Mutations in an antibody Fv designed against ribosomal protein uL22

The target was uL22, a protein of the large subunit of the bacterial ribosome. Target sequence: MEARAYLRNARIAPRKVQIVLDLIRNKPVDIALATLELTPKAASPMVAKLLKSAMANAENNHNMNKDDLYVSECFVCPGPIMKRVMPRAQGRAFRILKRTSHITLVVKEKE

The site included a helical stretch from Asp30 to Leu38, where hydrophobic side chains lay among acidic ones, and helical residues Lys52, Met55 and Glu59. It continued through a loop, Asn63 to Asn65, into the charged run of Lys66, Asp67 and Asp68.

The binder was an antibody Fv. Starting sequences: VH: EVQLVESGGGLVKPGGSLKLSCAASGFTISDYDMSWVRQTPEKRLELVAHIYSHNGRTYYPDTVKGRFTISRDNAKNTLYLQMSSLKSEDTAMYYCTRWMEYYRVFEYWGQGTTLTVSS VL: DIVMTQSHKFMSTSVGDRVSITCKASQDIGYGLAWYQQRPGQSPKLLIYSARKRATGVPDRFTGSGSGTDFTFTISSVQAEDLAVYYCQQFYSRSSTFGGGTKLEIK

Predicted structure:
């Protein structure tokens, strides 16, 4: 069977998340964690935390063997665009757009 | 403090049997993946048995499958290796080990206990 | 099985020197590699995991590098207590195979 973990409204652009997800798809979870911890991308720490959550869900809620887990699916969808006002010196401010992401990790046991 | 203390090694004739023990302290053995790793006289290291913490499933390489059995007694906080049909190739120092969290690496090792299989 | 090869069984060095030990996997294992030190008369000790990360309490002079099939363990400034056999180990598969070991001799 499978176990899932979700992160909604992550404050990072979906394209930046996708690059990291492509590195871990179909890998054993401990290889995926090693890859994430060594990948100096902004999304790497949040994806690693999410992967640990999926592993915990597999054990606690689905009675799976966490030691044989692999990343069977992983994907990102665009979340809401956050509009921010950034103050500047000299009293000026401007509006910027911050993209967000909805991230899903799915793990399954190997044979 | 994590400690692993192996015992039960000795001299055994080919075809014989022996049970090794590993007393664990500083942690609960049912919470961690644990293994037996042996070191041959040629100083080669080999995984010989593994027990998964979550469900107690086991793994054995083909060289010992059917002859070795890893088990644990959670009440005594003790890991075991039951060995049977022993061969001269099984002569080694046997280490009890505990895996690192999240990784299949051997973080803690005992001092080892020696098995000699000789006629 | 994934075969781990350490091409040098012995290496000689001097205190203060930089030394590198290599390990080659028979297939791509990503970062699924660990390094162990075994001093004379002692049990193996984990030094490096995930190819490049130091275990807790391991001095900065010990580093790991590489990914895929080719891995290197480096001691930046050898100390007398670094006399040991060094083993690589893959954790890509559950068989957890080790390299044959490289004995570092200090002159």
């Amino acid at each position: 069977m499978e176990a899932r973990a979700y992160l909604r409204n992550a404050r990072i652009a979906p394209r930046k998340v996708q690059i990291v997800l492509d590195l871990i798809r179909n890998k054993p979870v401990d290889i995926a964690l090693a890859t994430l911890e060594l990948t100096p991308k902004a999304a790497s720490p949040m994806v690693a935390k999410l992967l640990k959550s999926a592993m915990a869900n597999a054990e606690n809620n689905h009675n799976m063997n966490k030691d044989d887990l692999y990343v069977s699916e992983c994907f990102v969808c665009p979340g809401p665009i956050m509009k921010r006002v950034m103050p500047r010196a000299q009293g000026r401010a401007f509006r910027i757009l911050k993209r967000t992401s909805h991230i899903t990790l799915v793990v399954k046991e190997k044979e | 403090e994590v400690q692993l203390v192996e015992s039960g090694g000795g001299l055994v004739k080919p075809g014989g049997s022996l049970k090794l023990s590993c007393a664990a302290s500083g942690f609960t053995i049912s919470d961690y993946d644990m293994s037996w790793v042996r070191q041959t006289p040629e100083k080669r290291l080999e995984l010989v048995a593994h027990i998964y913490s979550h469900n107690g499933r086991t793994y054995y390489p083909d060289t010992v499958k059917g002859r070795f059995t890893i088990s644990r007694d959670n009440a005594k906080n003790t890991l075991y290796l039951q060995m049977s049909s022993l061969k001269s190739e099984d002569t080694a120092m046997y280490y009890c080990t505990r895996w690192m969290e999240y990784y299949r690496v051997f973080e803690y090792w005992g001092q080892g206990t020696t098995l000699t299989v000789s006629s | 099985d994934i075969v781990m090869t350490q091409s040098h069984k012995f290496m000689s060095t001097s205190v203060g020197d930089r030394v590198s030990i290599t390990c080659k996997a028979s297939q791509d294992i990503g970062y699924g590699l660990a390094w162990y030190q075994q001093r004379p008369g002692q049990s193996p000790k984990l030094l490096i995991y995930s190819a490049r990360k130091r275990a807790t309490g391991v001095p900065d002079r010990f580093t790991g590098s590489g990914s895929g099939t080719d891995f290197t363990f480096t001691i930046s400034s050898v100390q007398a207590e670094d006399l040991a056999v060094y083993y690589c180990q893959q954790f890509y598969s559950r068989s957890s195979t080790f390299g044959g070991g490289t004995k570092l001799e200090i002159k």

Residues are numbered sequentially along each chain, not by an antibody scheme. Binder residues carry VH or VL, and all others belong to the target. Nothing here was measured: the structures were computed, and every statement about binding rests on a prediction. Each variant was made from the current lead, initially the starting design, and compared with it.

Variant 1 combined VH Y103F with VL G30V and was expected to be a much stronger binder. In CDR-H3, VH Tyr103 had rested against Leu33 and Ala34 and hydrogen-bonded to Glu37. Phenylalanine gave up that bond, kept the hydrophobic contacts and also reached Asp30. In CDR-L1, valine met Ile31, where glycine had made no lasting contact. Both mutations plausibly suited the nonpolar face of the helix, though their shares could not be separated. This became the current lead.

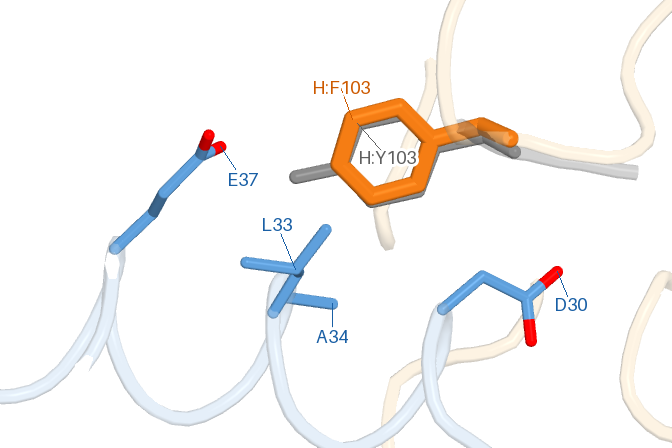
VH Y103F beside Asp30, Leu33, Ala34 and Glu37, with the old side chain gray, the new one orange and target residues blue, as in all close-ups. Here and below, any dashes link polar atoms that lie close in one sampled model; the discussion ignores those that don't recur across predictions.

Variant 2, with VL F91Y and VL R94D in CDR-L3, was expected to bind much more weakly. VL Phe91 had lain against Asp30 and Ile31, and VL Arg94 had formed salt bridges with Asp67 and Asp68. The variant could not be placed reliably on the target, so its contacts were unknown. Repulsion between the new aspartate and that acidic pair was a reasonable suspect.

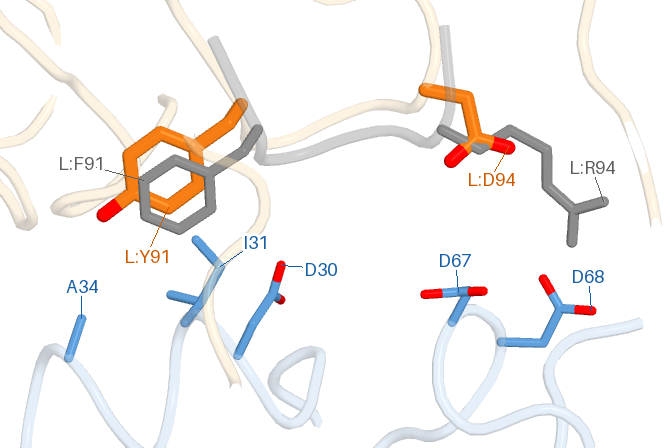
VL F91Y and VL R94D with Asp30, Ile31, Ala34, Asp67 and Asp68.

For variant 3, carrying VH H54G, VH W99N, VH F103Y and VL V30A, much weaker binding was expected. In the lead, VH His54 touched Glu59, VH Trp99 touched Asp67, and VH Phe103 and VL Val30 covered the helix around Ile31 and Leu33. No dependable complex emerged. Three of the mutations shrank a contacting side chain, which may have removed too much surface at once.

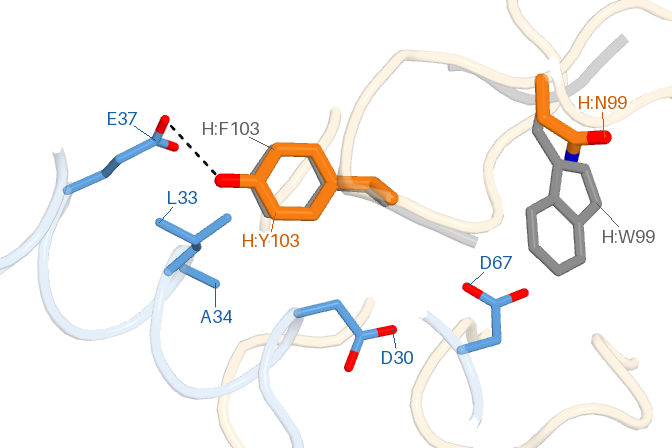
VH F103Y and VH W99N with Asp30, Leu33, Ala34, Glu37 and Asp67.

VH Y52R and VH F103V made variant 4, expected to be a much weaker binder. VH Tyr52, in CDR-H2, had lain along Asn65 and Asp67 and hydrogen-bonded to the latter. Arginine might seem a good partner for that aspartate, but the binding mode was too uncertain to show a pairing. Valine probably could not span Asp30, Leu33 and Ala34 as the phenyl ring had.

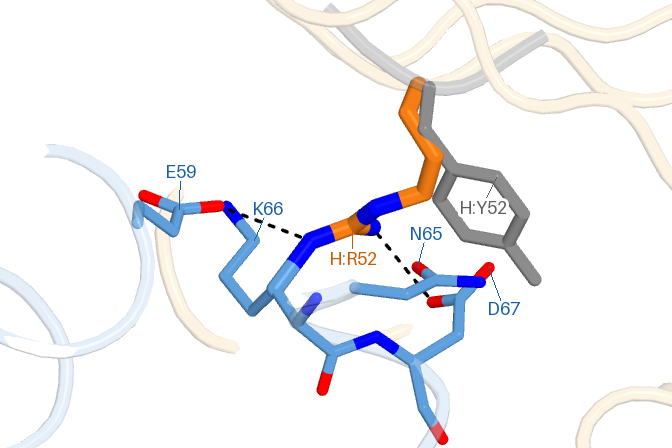
VH Y52R with Glu59, Asn65, Lys66 and Asp67.

Variant 5 paired VH F103G with VL Y31F, and its expected binding was also far weaker. Glycine made a backbone hydrogen bond to Asp30 but left Leu33 and Ala34 without the ring, while VH Arg104 lost its own backbone bond to Asp30 and gained a bond to the Asp67 backbone. VL Phe31 kept the tyrosine's contacts with Thr35 and Leu38 but not Ala34. Losing the ring at VH 103 seemed the larger disturbance.

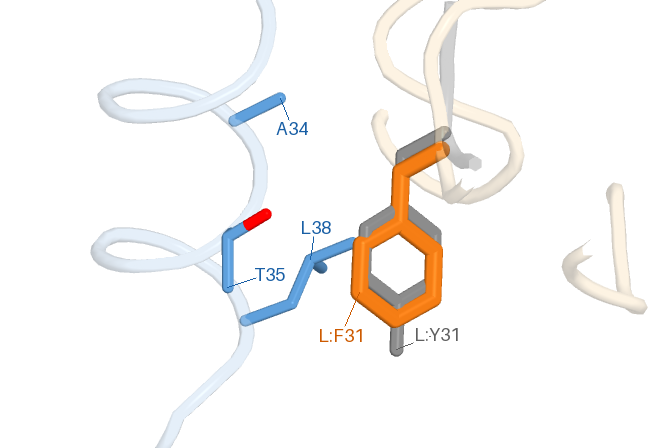
VL Y31F with Ala34, Thr35 and Leu38.

With VH R57G and VL S50P, variant 6 was expected to be a weaker binder. Glycine lost the arginine's contact with Asn65 and its salt bridges to Asp68 and Glu109. Proline, in CDR-L2, touched Leu38 as well as Ala34, but VL Lys53 came away from Leu38. Hydrogen bonds around CDR-H2 also shifted. Glycine and proline both alter backbone freedom, and the contacts did not show which was responsible.

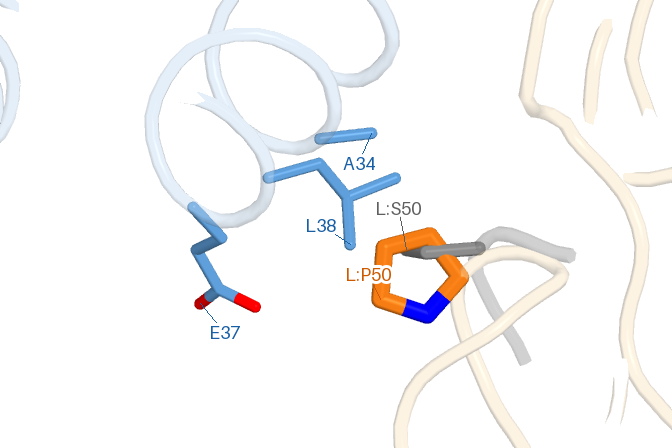
VL S50P with Ala34, Glu37 and Leu38.

Variant 7 introduced VL Y31N and VL G32E and was expected to bind far more weakly. VL Tyr31 had covered Ala34, Thr35 and Leu38, while VL Gly32 only grazed Ile31. The prediction gave no trustworthy placement. A small polar residue would cover that patch poorly, and glutamate may have brought both bulk and charge too near Ile31.

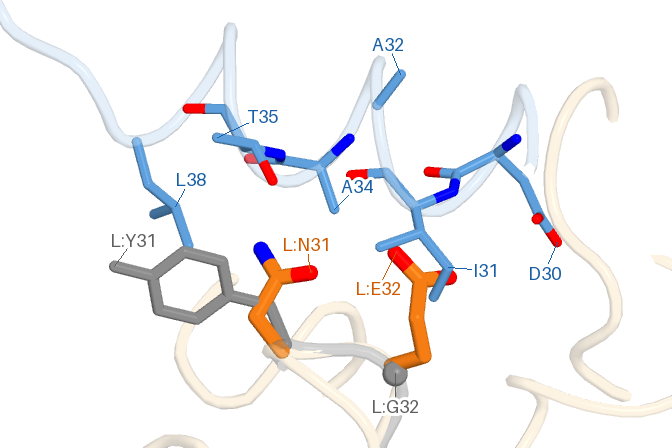
VL Y31N and VL G32E, laid onto the lead's pose, with Asp30, Ile31, Ala32, Ala34, Thr35 and Leu38.

Variant 8 changed CDR-H3 through VH Y102E and VH R104K, giving what was expected to be a much weaker binder. VH Tyr102 had nestled against Leu33, Lys52 and Met55, and VH Arg104 had formed salt bridges with both Asp30 and Asp67. Again the Fv found no well-defined position. Glutamate likely made a poor neighbor for leucine and methionine, and lysine, though still positive, lacks the broad guanidinium group that can serve two partners.

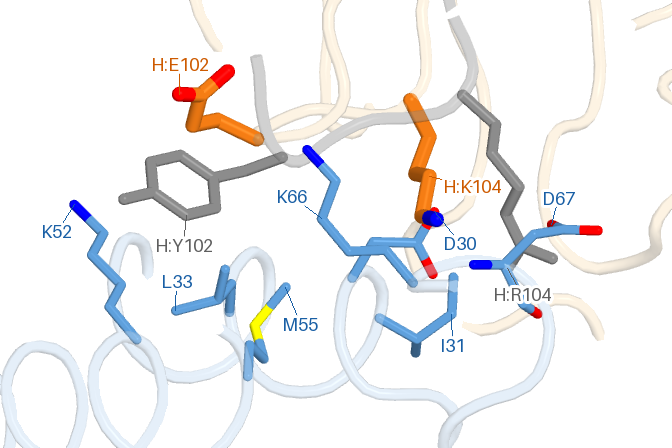
VH R104K and VH Y102E, laid onto the lead's pose, with Asp30, Ile31, Leu33, Lys52, Met55, Lys66 and Asp67.

Variant 9, containing VH R57H and VH W99R, was expected to be a stronger binder. Histidine gave up the salt bridges to Asp68 and Glu109 and only brushed Asn65. At VH 99, arginine turned a simple contact with Asp67 into a salt bridge, and VH Arg104 gained a hydrogen bond to the Asp67 backbone. This suggested that a positive charge was more useful near Asp67 than out toward Glu109. Both mutations passed into the current lead.

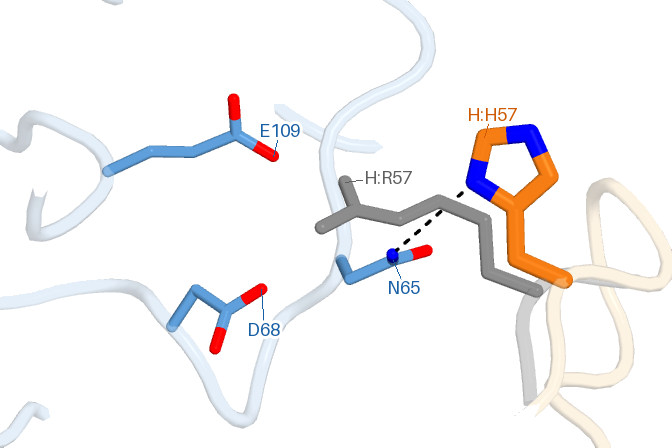
VH R57H with Asn65, Asp68 and Glu109.

Weaker binding was expected of variant 10, which had VH Y52M and VL F91Y. Methionine touched Lys66 and Asp67 but could not make the tyrosine's hydrogen bond to Asp67, and VH Asn55 lost its bond to Asn65. VL Tyr91 met Asp30 and Ile31 just as phenylalanine had, with no hydrogen bond seen for its hydroxyl. Either the polar rearrangement or that unpaired group could have been the cost.

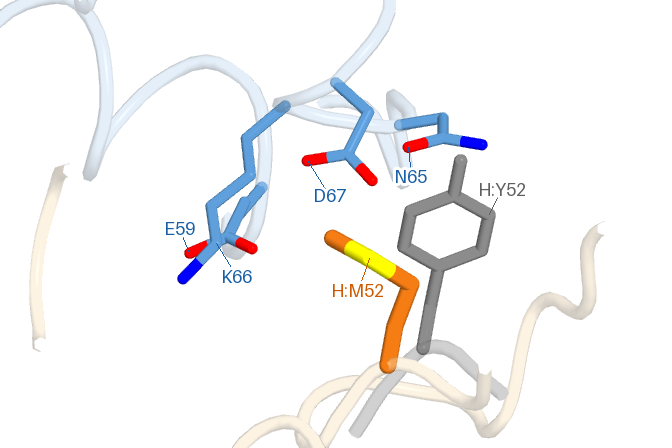
VH Y52M with Glu59, Asn65, Lys66 and Asp67.

Variant 11 brought together VH Y52S, VH S53A, VL R52L and VL S96V, and was expected to bind more strongly. Serine withdrew from Asn65 and Asp67, and alanine came lightly against Glu59 and Lys66. VH His50 now hydrogen-bonded to Asp67, and VH His57 settled against Asn65 and bonded to the Asn63 backbone, although VH His54 and VH Asn55 lost some interactions. The smaller residue at VH 52 may have let CDR-H2 reseat. VL Leu52 offered Leu38 a nonpolar partner in place of arginine, while VL 96 stayed out of contact. All four were carried forward in the current lead, with no way to credit one alone.

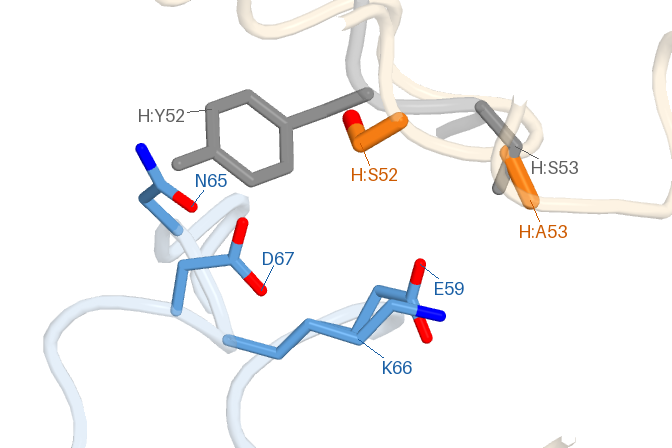
VH Y52S and VH S53A with Glu59, Asn65, Lys66 and Asp67.

Variant 12 restored two starting residues through VH H57R and VH F103Y and was expected to be a weaker binder. Arginine kept the bond to the Asn63 backbone and regained the Glu109 salt bridge, but lost Met64. Tyrosine kept the ring's contacts and recovered the hydrogen bond to Glu37. The added polar interactions thus brought no net benefit, perhaps because such groups must shed water to form them.

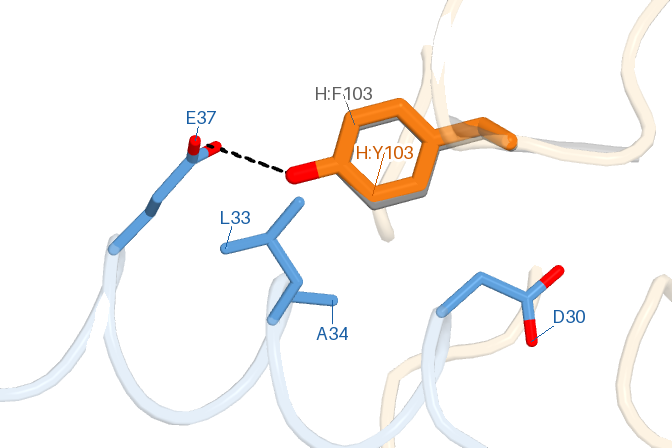
VH F103Y with Asp30, Leu33, Ala34 and Glu37.

VH N55L and VL L52F, in variant 13, also led to weaker expected binding. VH Asn55 had hydrogen-bonded to Asn63 and the Glu59 backbone, whereas leucine could only lean against Asn63. VL Phe52 still met Leu38, but VL Lys53 no longer did. The lost amide bonds offered the simplest explanation, with crowding by the ring another possibility.

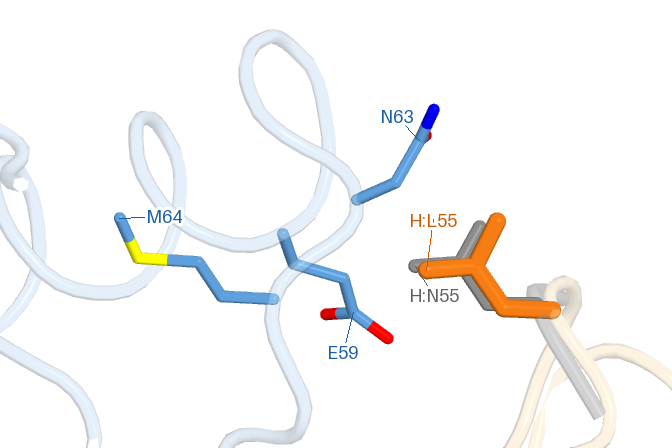
VH N55L with Glu59, Asn63 and Met64.

Variant 14, with VH D33G and VL L52I, was expected to bind about as well as the current lead, which was retained. In CDR-H1, VH Asp33 had formed a salt bridge with Lys66 while sitting near the like charge of Asp67. Glycine removed both attraction and repulsion, which may have canceled. Isoleucine made only slight contact with Leu38, and VH His57 gained contact with Asn63.

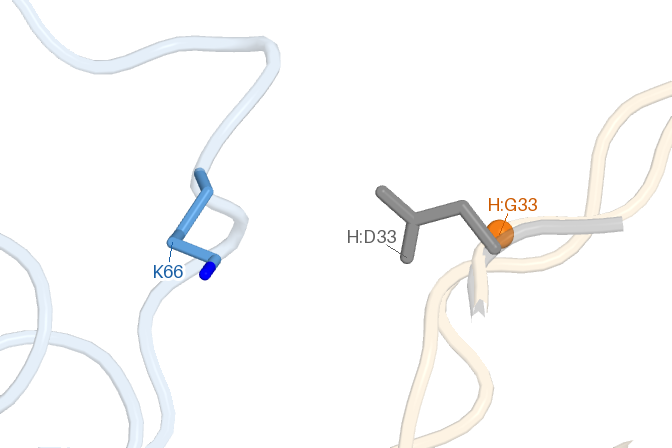
VH D33G with Lys66.

Variant 15 combined VH D33G with VL L52R, VL F91L and VL R94E and was expected to be a far weaker binder. Glycine again lost Lys66, and VL Arg52 still touched Leu38. VL Leu91 kept Asp30 but lost Ile31, and VL Glu94 replaced the salt bridge to Asp68 with a like-charge encounter. VH Arg99 also lost its salt bridge to Asp67. As in variant 2, an acid at VL 94 was a likely contributor.

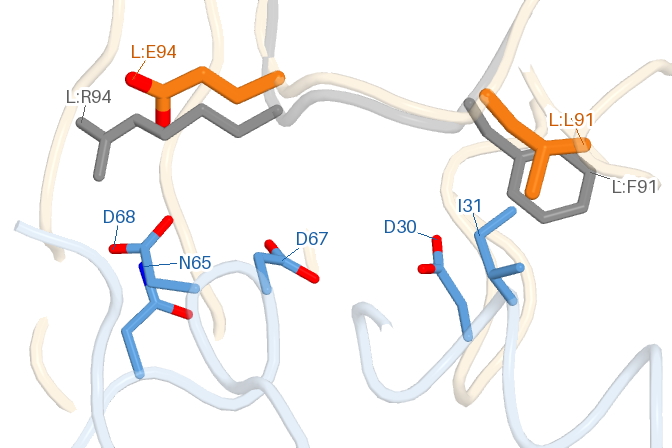
VL R94E and VL F91L with Asp30, Ile31, Asn65, Asp67 and Asp68.

For variant 16, carrying VL L52V and VL F91Y, the expectation was weaker binding. Valine still reached Leu38, and tyrosine still met Asp30 and Ile31. Elsewhere, VL Ser50 left Ala34 and VH Arg104 lost its bond to the Asp67 backbone. The mutated residues' own contacts did not explain the decline, although every variant with VL Tyr91 had fared worse than its lead.

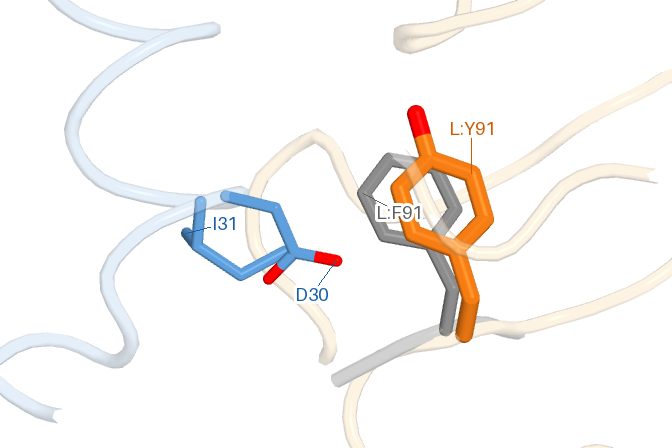
VL F91Y with Asp30 and Ile31.

Variant 17, made by VH Y102T and VL S50V, was expected to bind much more weakly. Threonine held on to Leu33 but lost Lys52 and Met55, and VH Arg104 lost its backbone bond to Asp30. Valine added Leu38 to the serine's contact with Ala34. That gain apparently could not replace an aromatic ring spanning two helices.

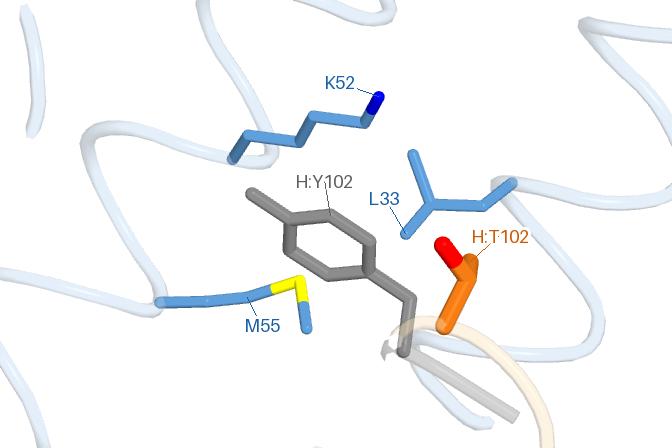
VH Y102T with Leu33, Lys52 and Met55.

VH H50R, VH H54K, VH N55L and VL Y31D together made variant 18, expected to be a much weaker binder. VH Arg50 upgraded a hydrogen bond with Asp67 to a salt bridge, but VH Lys54 lost the histidine's faint contact with Glu59. VH Leu55 again forfeited the bonds to Glu59 and Asn63, and VL Asp31 kept Leu38 while losing Thr35. The bond from VH His57 to Asn63 and the salt bridge from VL Lys53 to Glu37 also disappeared. These scattered losses seemed to outweigh the new ion pair.

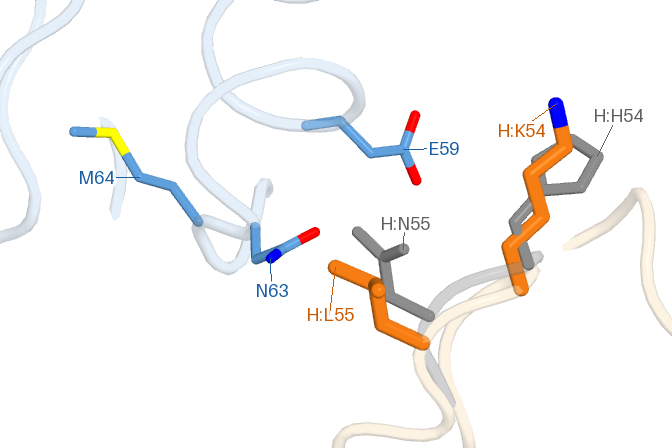
VH N55L and VH H54K with Glu59, Asn63 and Met64.

The best design overall was variant 11, expected to be a much stronger binder than the start and modelled with a confident interface. It carried Y52S, S53A, R57H, W99R and Y103F in VH, and G30V, R52L and S96V in VL. Final sequences: VH: EVQLVESGGGLVKPGGSLKLSCAASGFTISDYDMSWVRQTPEKRLELVAHISAHNGHTYYPDTVKGRFTISRDNAKNTLYLQMSSLKSEDTAMYYCTRRMEYFRVFEYWGQGTTLTVSS VL: DIVMTQSHKFMSTSVGDRVSITCKASQDIVYGLAWYQQRPGQSPKLLIYSALKRATGVPDRFTGSGSGTDFTFTISSVQAEDLAVYYCQQFYSRSVTFGGGTKLEIK

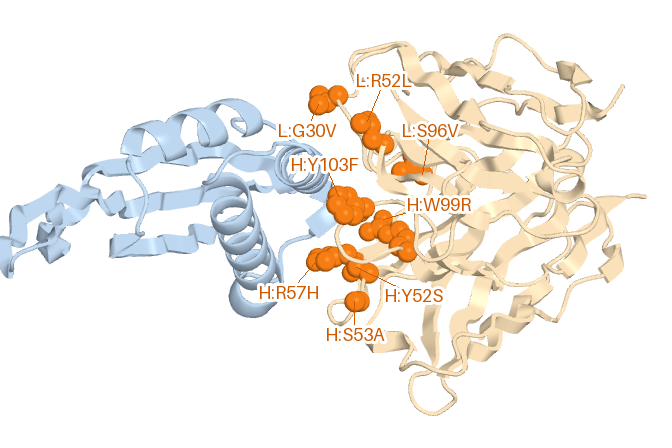
The final complex, with the target pale blue, the binder pale orange and side chains that differ from the start as orange spheres.

Since mutations always came in groups, the lessons for single positions remained inferences. Along the helix from Asp30 to Leu38, the predictions favored aromatic and aliphatic cover: phenylalanine at VH 103 over Leu33 and Ala34, tyrosine at VH 102 reaching Lys52 and Met55, VL Phe91 and VL Val30 at Ile31, and VL Tyr31 and VL Leu52 at Leu38. For the acidic residues they favored positive partners, with VH Arg104 at Asp30, VH Arg99 at Asp67, VL Arg94 at Asp68 and VL Lys53 at Glu37. Near Asn63, they favored compact hydrogen-bonding residues, VH Asn55 and VH His57, alongside a small serine at VH 52.

The predictions disfavored an acid at VL 94, small or charged replacements for the rings at VH 102, VH 103 and VL 31, added hydroxyls at VH 103 and VL 91, and leucine at VH 55. An extra salt bridge or hydrogen bond did not by itself signal stronger predicted binding.